# Fitting a Minibinder to the Helices of a DUF3144 Protein

A tyrosine stands out from a helix of the target, a DUF3144 domain-containing protein from Pseudomonadota, and offers its ring to a 75-residue minibinder. Every structure and outcome described here is computed, and none comes from a measurement.

Target sequence: MSEEEIDQQFREMADKFIDLANGQAERVNRENVSLALLYAAARFNAFVVASHAKDITAYDADRERAAEYFRGQYQSMLDENMRDYREAFETLPYAHLIPDKSS

Starting binder sequence: MHSLLFWLLKNVRNVEMLKQFYKVYGDEVKEILENPEASKEYYMEIYGYTPEDFEELKELARKLLEYYERWERSR

The two are predicted to dock like this:
Amino acid sequence: MSEEEIDQQFREMADKFIDLANGQAERVNRENVSLALLYAAARFNAFVVASHAKDITAYDADRERAAEYFRGQYQSMLDENMRDYREAFETLPYAHLIPDKSS
Amino acid sequence: MHSLLFWLLKNVRNVEMLKQFYKVYGDEVKEILENPEASKEYYMEIYGYTPEDFEELKELARKLLEYYERWERSR
């Protein structure tokens, strides 16, 4: 499988999670859905770390740096998406309601 | 392959992942290449690597550092 096909599969998998979250947000408070997604990611990330450790010695050797890695990855992805939304605000139909904009 | 480091190395796909990986694991990746005999003993003891597993890990580490150096030259 090519790298492009793998990257596309990753994006499609992420989109399916987002679709599920959007569906839940139609029925429940979306802020709660957002926190539930965050918890699910943390739980599954912890499972992945544990799944690669043969025993508690290996797990303890991996644990602290793996946690640091996942925190940093999440922060980077969050920052990127927040920048994307900031840019989207600048192109919205009612940008004239934002006092610091000029055309 | 059994270690988390091996899989994280294989899954660095873009610059943002590369930067975060290097921040957290860069010193270990360098140590694997600079002191391979000591690293091999560690990975065999702690993670149950065969010698062949360690050679694979070493090659991934080398490729990651080459990728990081190319990115640094282009910034």

That tyrosine, target Tyr69, meets binder Leu8 from helix 1 and Gln20, Phe21, Val24 and Tyr25 from helix 2. Helix 1 also rests against target His52, helix 2 against target Arg65, and helix 3 against target Asp62. Each mutant is made from the best design so far, the incumbent, and compared with it.

## Around target Arg65 and His52

Changing binder tyrosine 25 to phenylalanine is predicted to leave a poorer binder than the incumbent. The tyrosine lies against target Arg65 and Tyr69 and hydrogen bonds to the backbone of target Ala66. Phenylalanine lacks the hydroxyl, so losing that bond is a plausible cause, although the mutant cannot be placed reliably on the target.

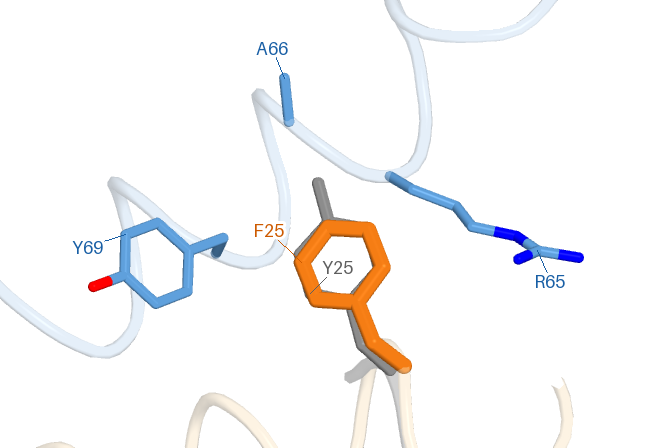
Tyrosine 25 to phenylalanine, with the old side chain gray, the new one orange, and target Arg65, Ala66 and Tyr69 blue. Here and below, any dashes link polar atoms that lie close in one sampled model; the description keeps to bonds found in a majority of the models.

The mutant taking binder histidine 2 to valine is weighed against the incumbent, and its predicted binding is about equivalent. This loop residue keeps its hydrogen bond to target His52, presumably because a backbone bond asks little of the side chain. Binder Met1 gains contact with target Lys54, but the change is not kept.

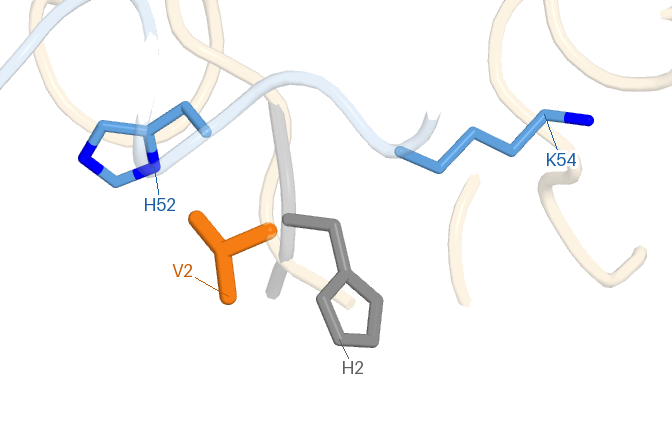
Histidine 2 to valine, beside target His52 and Lys54.

Changing binder aspartate 27 to tryptophan is expected to loosen binding. The aspartate, on helix 2, forms a salt bridge with target Arg65 that a bulky, neutral indole cannot reproduce. This may explain the loss, though no dependable model of the mutant complex emerges.

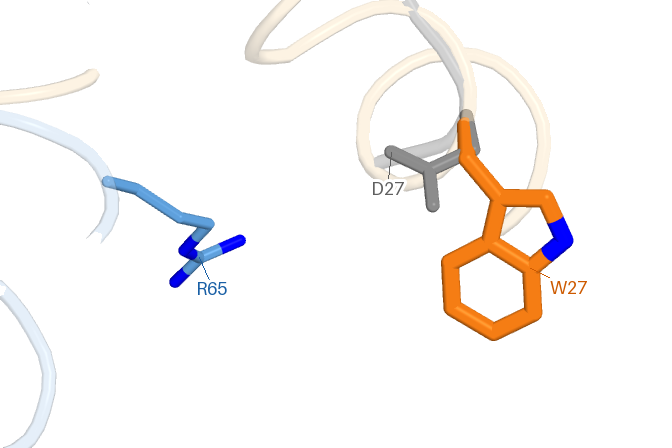
Aspartate 27 to tryptophan, beside target Arg65.

For binder histidine 2 to asparagine together with tyrosine 25 to glycine, the prediction is a setback. The mutant's position on the target is uncertain. Glycine removes both the ring and its bond to target Ala66, and tends to destabilize helices, but an effect of asparagine near target His52 cannot be excluded.

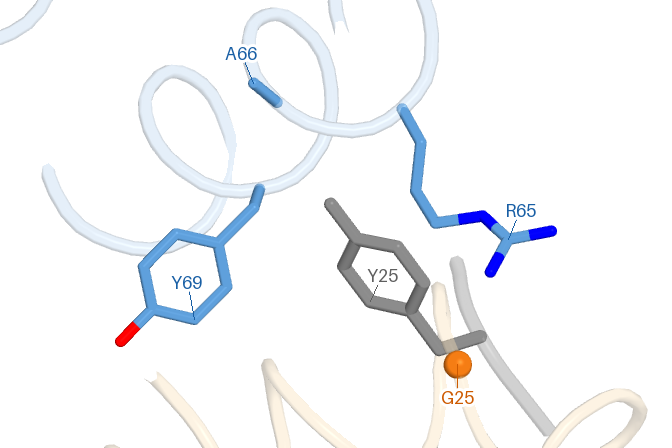
Tyrosine 25 to glycine, with target Arg65, Ala66 and Tyr69.

## The surface surrounding target Asp62

If the binder takes the change leucine 4 to phenylalanine, binding is predicted to be better. Leucine, on helix 1, touches target Val49, His52 and Asp62. Phenylalanine leaves His52, reaches target Ala66, Tyr69 and Phe70, and adds a backbone hydrogen bond to Asp62. The larger ring probably fills this mostly hydrophobic patch more completely. Although binder His2 loses its bond to target His52, and binder Phe21 and Tyr25 ease away from target Tyr69, this mutant becomes the incumbent.

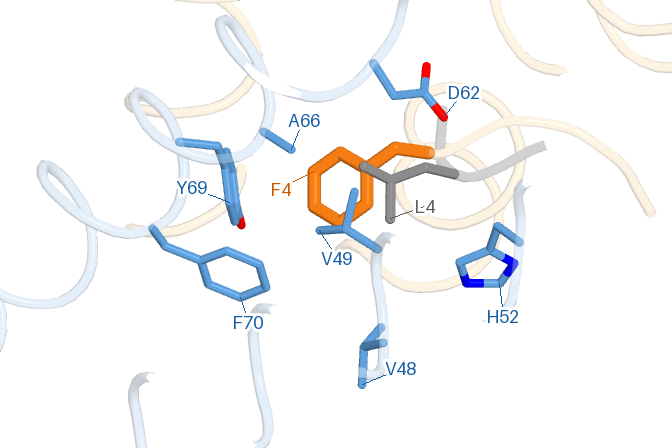
Leucine 4 to phenylalanine, among target Val49, His52, Asp62, Ala66, Tyr69 and Phe70.

Calculations indicate that changing binder tyrosine 47 to arginine disfavors complex formation. The tyrosine, on helix 3, covers target Ala58 and Ala61 and hydrogen bonds to Asp62. Arginine could in principle pair with the aspartate, but no reliable bound structure results. The small alanines may be better served by a flat ring.

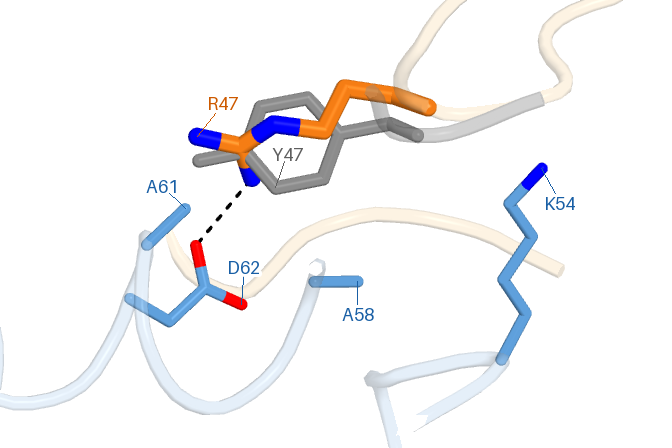
Tyrosine 47 to arginine, with target Lys54, Ala58, Ala61 and Asp62.

Changing binder phenylalanine 4 to leucine and isoleucine 46 to serine is predicted to leave a far poorer binder. The first change reverses the earlier gain, and the second puts a small polar group where isoleucine rests on target Thr57. The complex cannot be modelled with confidence, and the serine's share of the loss is unknown.

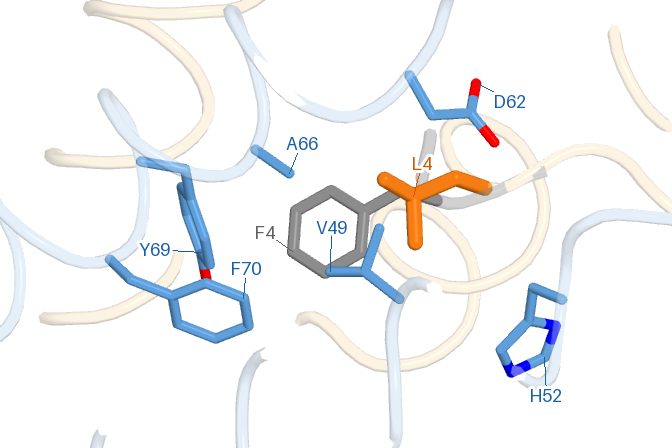
Phenylalanine 4 to leucine, among target Val49, His52, Asp62, Ala66, Tyr69 and Phe70.

The mutant combining binder arginine 13 to aspartate with isoleucine 46 to leucine is compared next, and its predicted binding is worse. Arg13, in a loop, only grazes target Glu3, Ile6 and Asp7, where an added negative charge could be repelled. Leucine may also fit target Thr57 less well. The mutant has no trustworthy placement, and either change could be responsible.

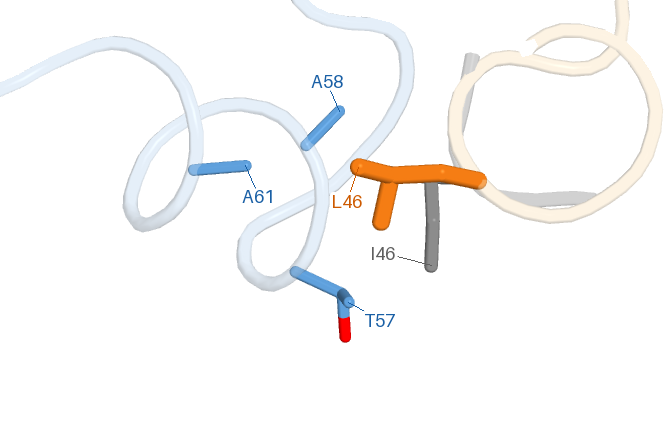
Isoleucine 46 to leucine, with target Thr57, Ala58 and Ala61.

## The fringes of target Tyr69 and His52

Changing binder methionine 17 to tyrosine is expected to weaken binding. The methionine, on helix 2, merely brushes target Tyr69 and Gln73. A rigid ring might crowd a space that tolerates a flexible chain, but the mutant complex is too uncertain to show this.

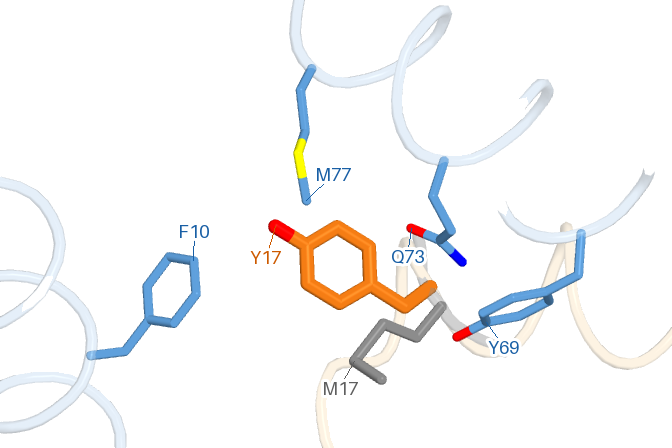
Methionine 17 to tyrosine, with target Phe10, Tyr69, Gln73 and Met77.

For binder methionine 1 to glutamine, the predicted effect is neutral. Contact with target Lys54 gives way to a glancing touch on target His52, suggesting that this terminal side chain contributes little. The incumbent keeps Met1.

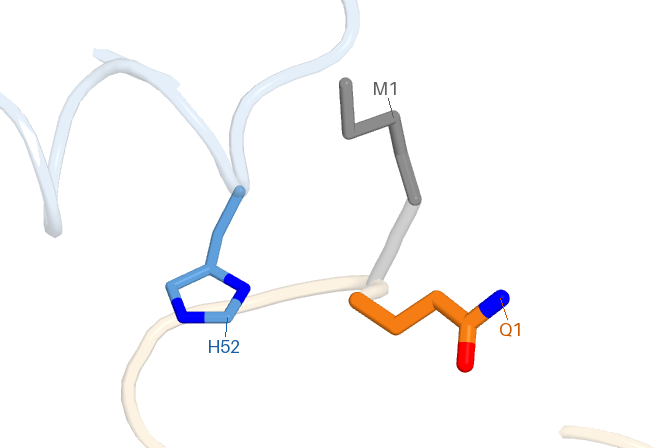
Methionine 1 to glutamine near target His52, with the old binder laid onto the new pose.

If the change is binder phenylalanine 21 to threonine, binding is predicted to improve. Both side chains make only marginal contact with target Tyr69, so the contacts do not explain the gain. Thr21, on helix 2, joins Phe4 in the incumbent.

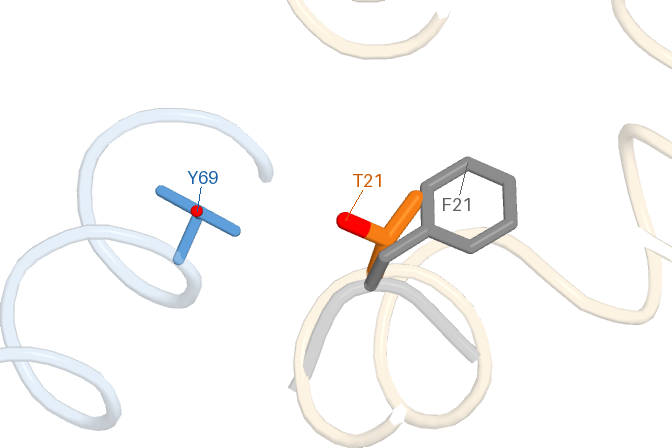
Phenylalanine 21 to threonine, beside target Tyr69.

Calculations indicate that changing binder serine 3 to arginine strongly disfavors complex formation. Serine, in the opening loop, scarcely reaches target His52 and Asp62, whereas arginine makes a backbone hydrogen bond with the former and a salt bridge with the latter. Despite further gains elsewhere, binder Phe4 loses its packing against target Asp62, binder Tyr47 its hydrogen bond there, and binder Ile46 its contact with target Thr57. The new salt bridge seems to displace more valuable interactions.

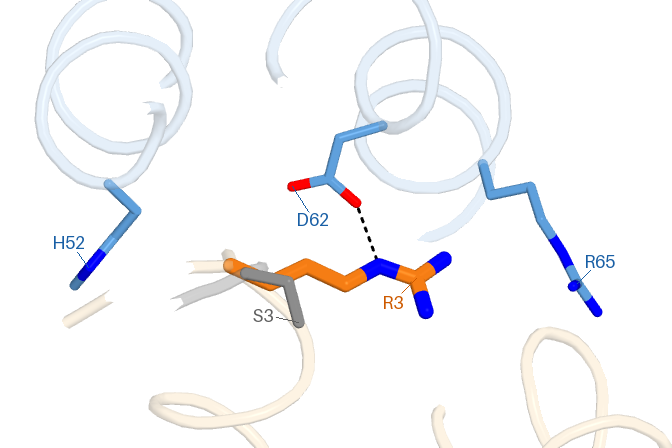
Serine 3 to arginine, with target His52, Asp62 and Arg65.

## Along binder helices 2 and 3

Changing binder glutamate 16 to arginine and glutamate 28 to valine is predicted to give a better binder. Position 16 trades a hydrogen bond to target Ser76 for contact with target Gln73 and a salt bridge to Glu80. Val28 rests on target Arg65, which the incumbent's glutamate hardly touches, and binder Asp27 regains its salt bridge there. Binder Gln20 and Val24 also add hydrogen bonds. Charge pairing and closer packing may both help, and the changes are carried forward together.

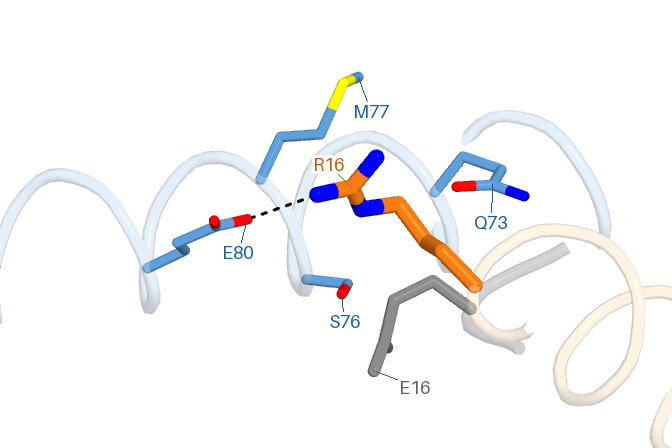
Glutamate 16 to arginine, with target Gln73, Ser76, Met77 and Glu80.

The mutant taking binder tyrosine 47 to threonine is set against this incumbent, and its computed binding is worse. Threonine gives up target Ala58, Ala61 and Asp62 and only skims Lys54, while binder Phe4 loses packing against target Asp62. Since arginine also fares poorly here, neither length nor a hydroxyl alone appears to replace tyrosine.

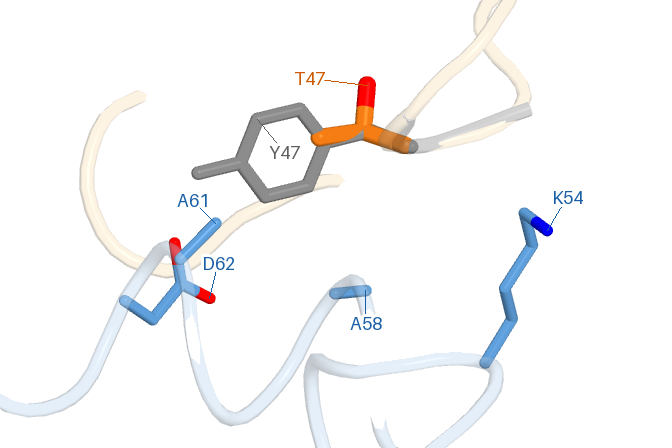
Tyrosine 47 to threonine, with target Lys54, Ala58, Ala61 and Asp62.

## From target His52 across to the N-terminal helix

Changing binder tryptophan 7 to alanine is expected to tighten binding. Either residue, on helix 1, contacts target His52. With alanine, binder Met1 also reaches that histidine, and binder Asn14 touches target Glu3 and hydrogen bonds to Asp7, although binder Arg16 loses packing against target Gln73. Removing bulk may let the binder settle more favorably. Ala7 enters the incumbent.

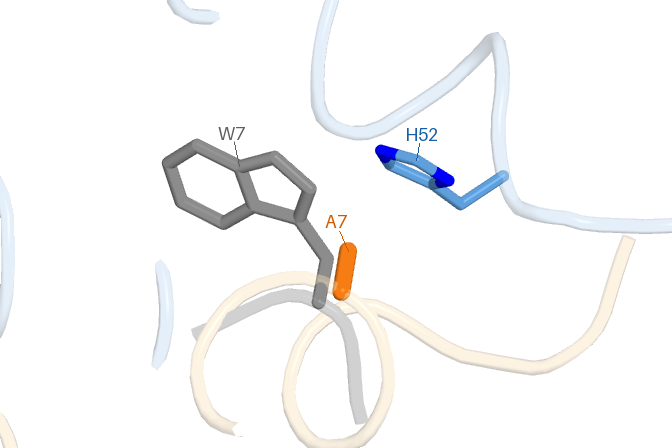
Tryptophan 7 to alanine, beside target His52.

For binder arginine 13 to lysine with valine 24 to proline, the prediction is a large setback. Lysine preserves the contact with target Ile6. Proline still touches target Glu68 and Tyr69 and keeps the backbone bond to Arg65, but no longer packs against that arginine. Binder Val15 and Arg16 lose backbone bonds to target Glu3 and Gln73, respectively. Distortion of helix 2 by proline is a reasonable suspicion, although neither change is tested alone.

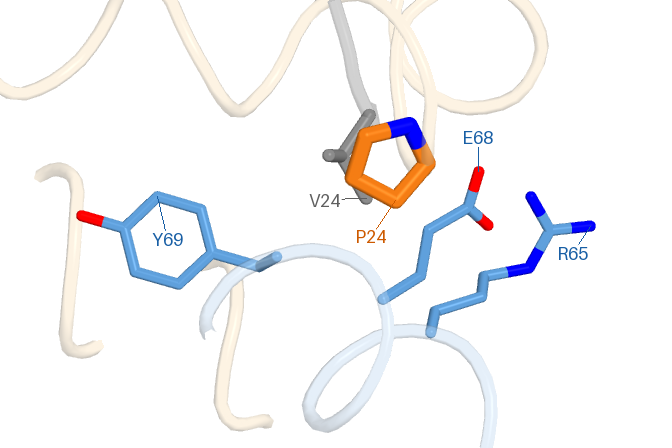
Valine 24 to proline, with target Arg65, Glu68 and Tyr69.

If the change is binder tyrosine 67 to arginine, binding is predicted to be comparable. The tyrosine, on helix 4, sits at the fringe of target Glu3, and arginine makes no lasting target contact. Binder Met1 and Asn14 lose contacts while binder Arg16 regains packing against target Gln73, apparently with little net effect. The incumbent stands.

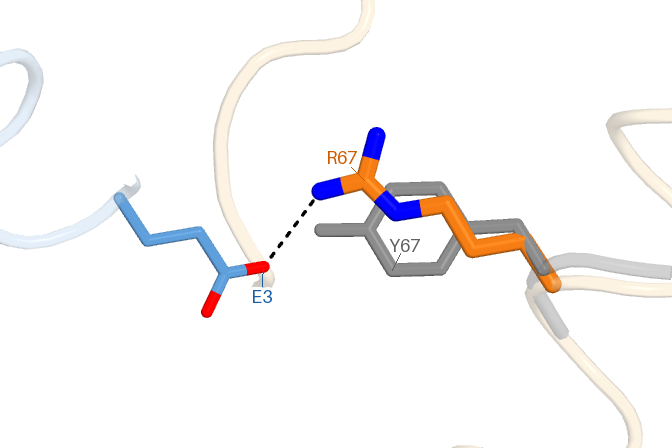
Tyrosine 67 to arginine, with target Glu3.

## The interface as a whole

The best design overall carries leucine 4 to phenylalanine, tryptophan 7 to alanine, glutamate 16 to arginine, phenylalanine 21 to threonine and glutamate 28 to valine. It is predicted to bind far better than the start, and its interface is modelled with confidence.

Final binder sequence: MHSFLFALLKNVRNVRMLKQTYKVYGDVVKEILENPEASKEYYMEIYGYTPEDFEELKELARKLLEYYERWERSR

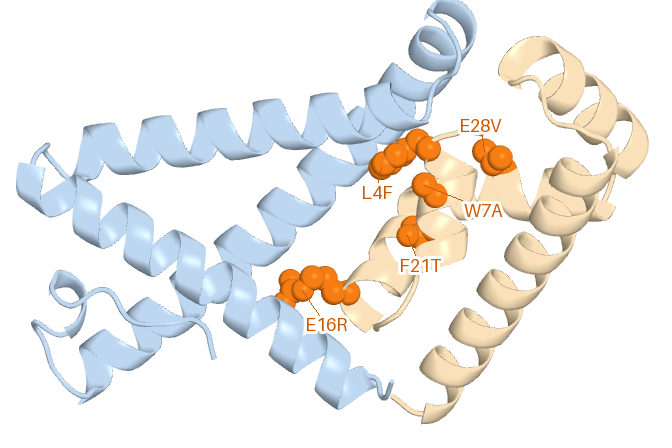
The whole final complex, with the target pale blue, the binder pale orange and side chains that differ from the start as orange spheres.

The predictions favor aromatic anchors around target Asp62: phenylalanine at binder position 4, reaching target Tyr69 and Phe70, and tyrosine at 47, combining a ring with a hydrogen bond. On binder helix 2, Gln20 and Val24 lie against target Tyr69, while tyrosine at 25 and aspartate at 27 are preferred beside target Arg65. Binder Arg16, facing target Glu80, and binder Val28 are favored as a pair. Smaller residues do better than the original aromatics at binder positions 7 and 21, and positions 1, 2 and 67 tolerate the single changes tried.

The predictions argue against tyrosine at binder position 17, tryptophan at 27, and an arginine at 3 that appears to compete for target Asp62. On the weaker evidence of paired changes, they also favor keeping binder Ile46, avoiding negative charge at binder position 13, and leaving glycine and proline out of positions 24 and 25 in helix 2.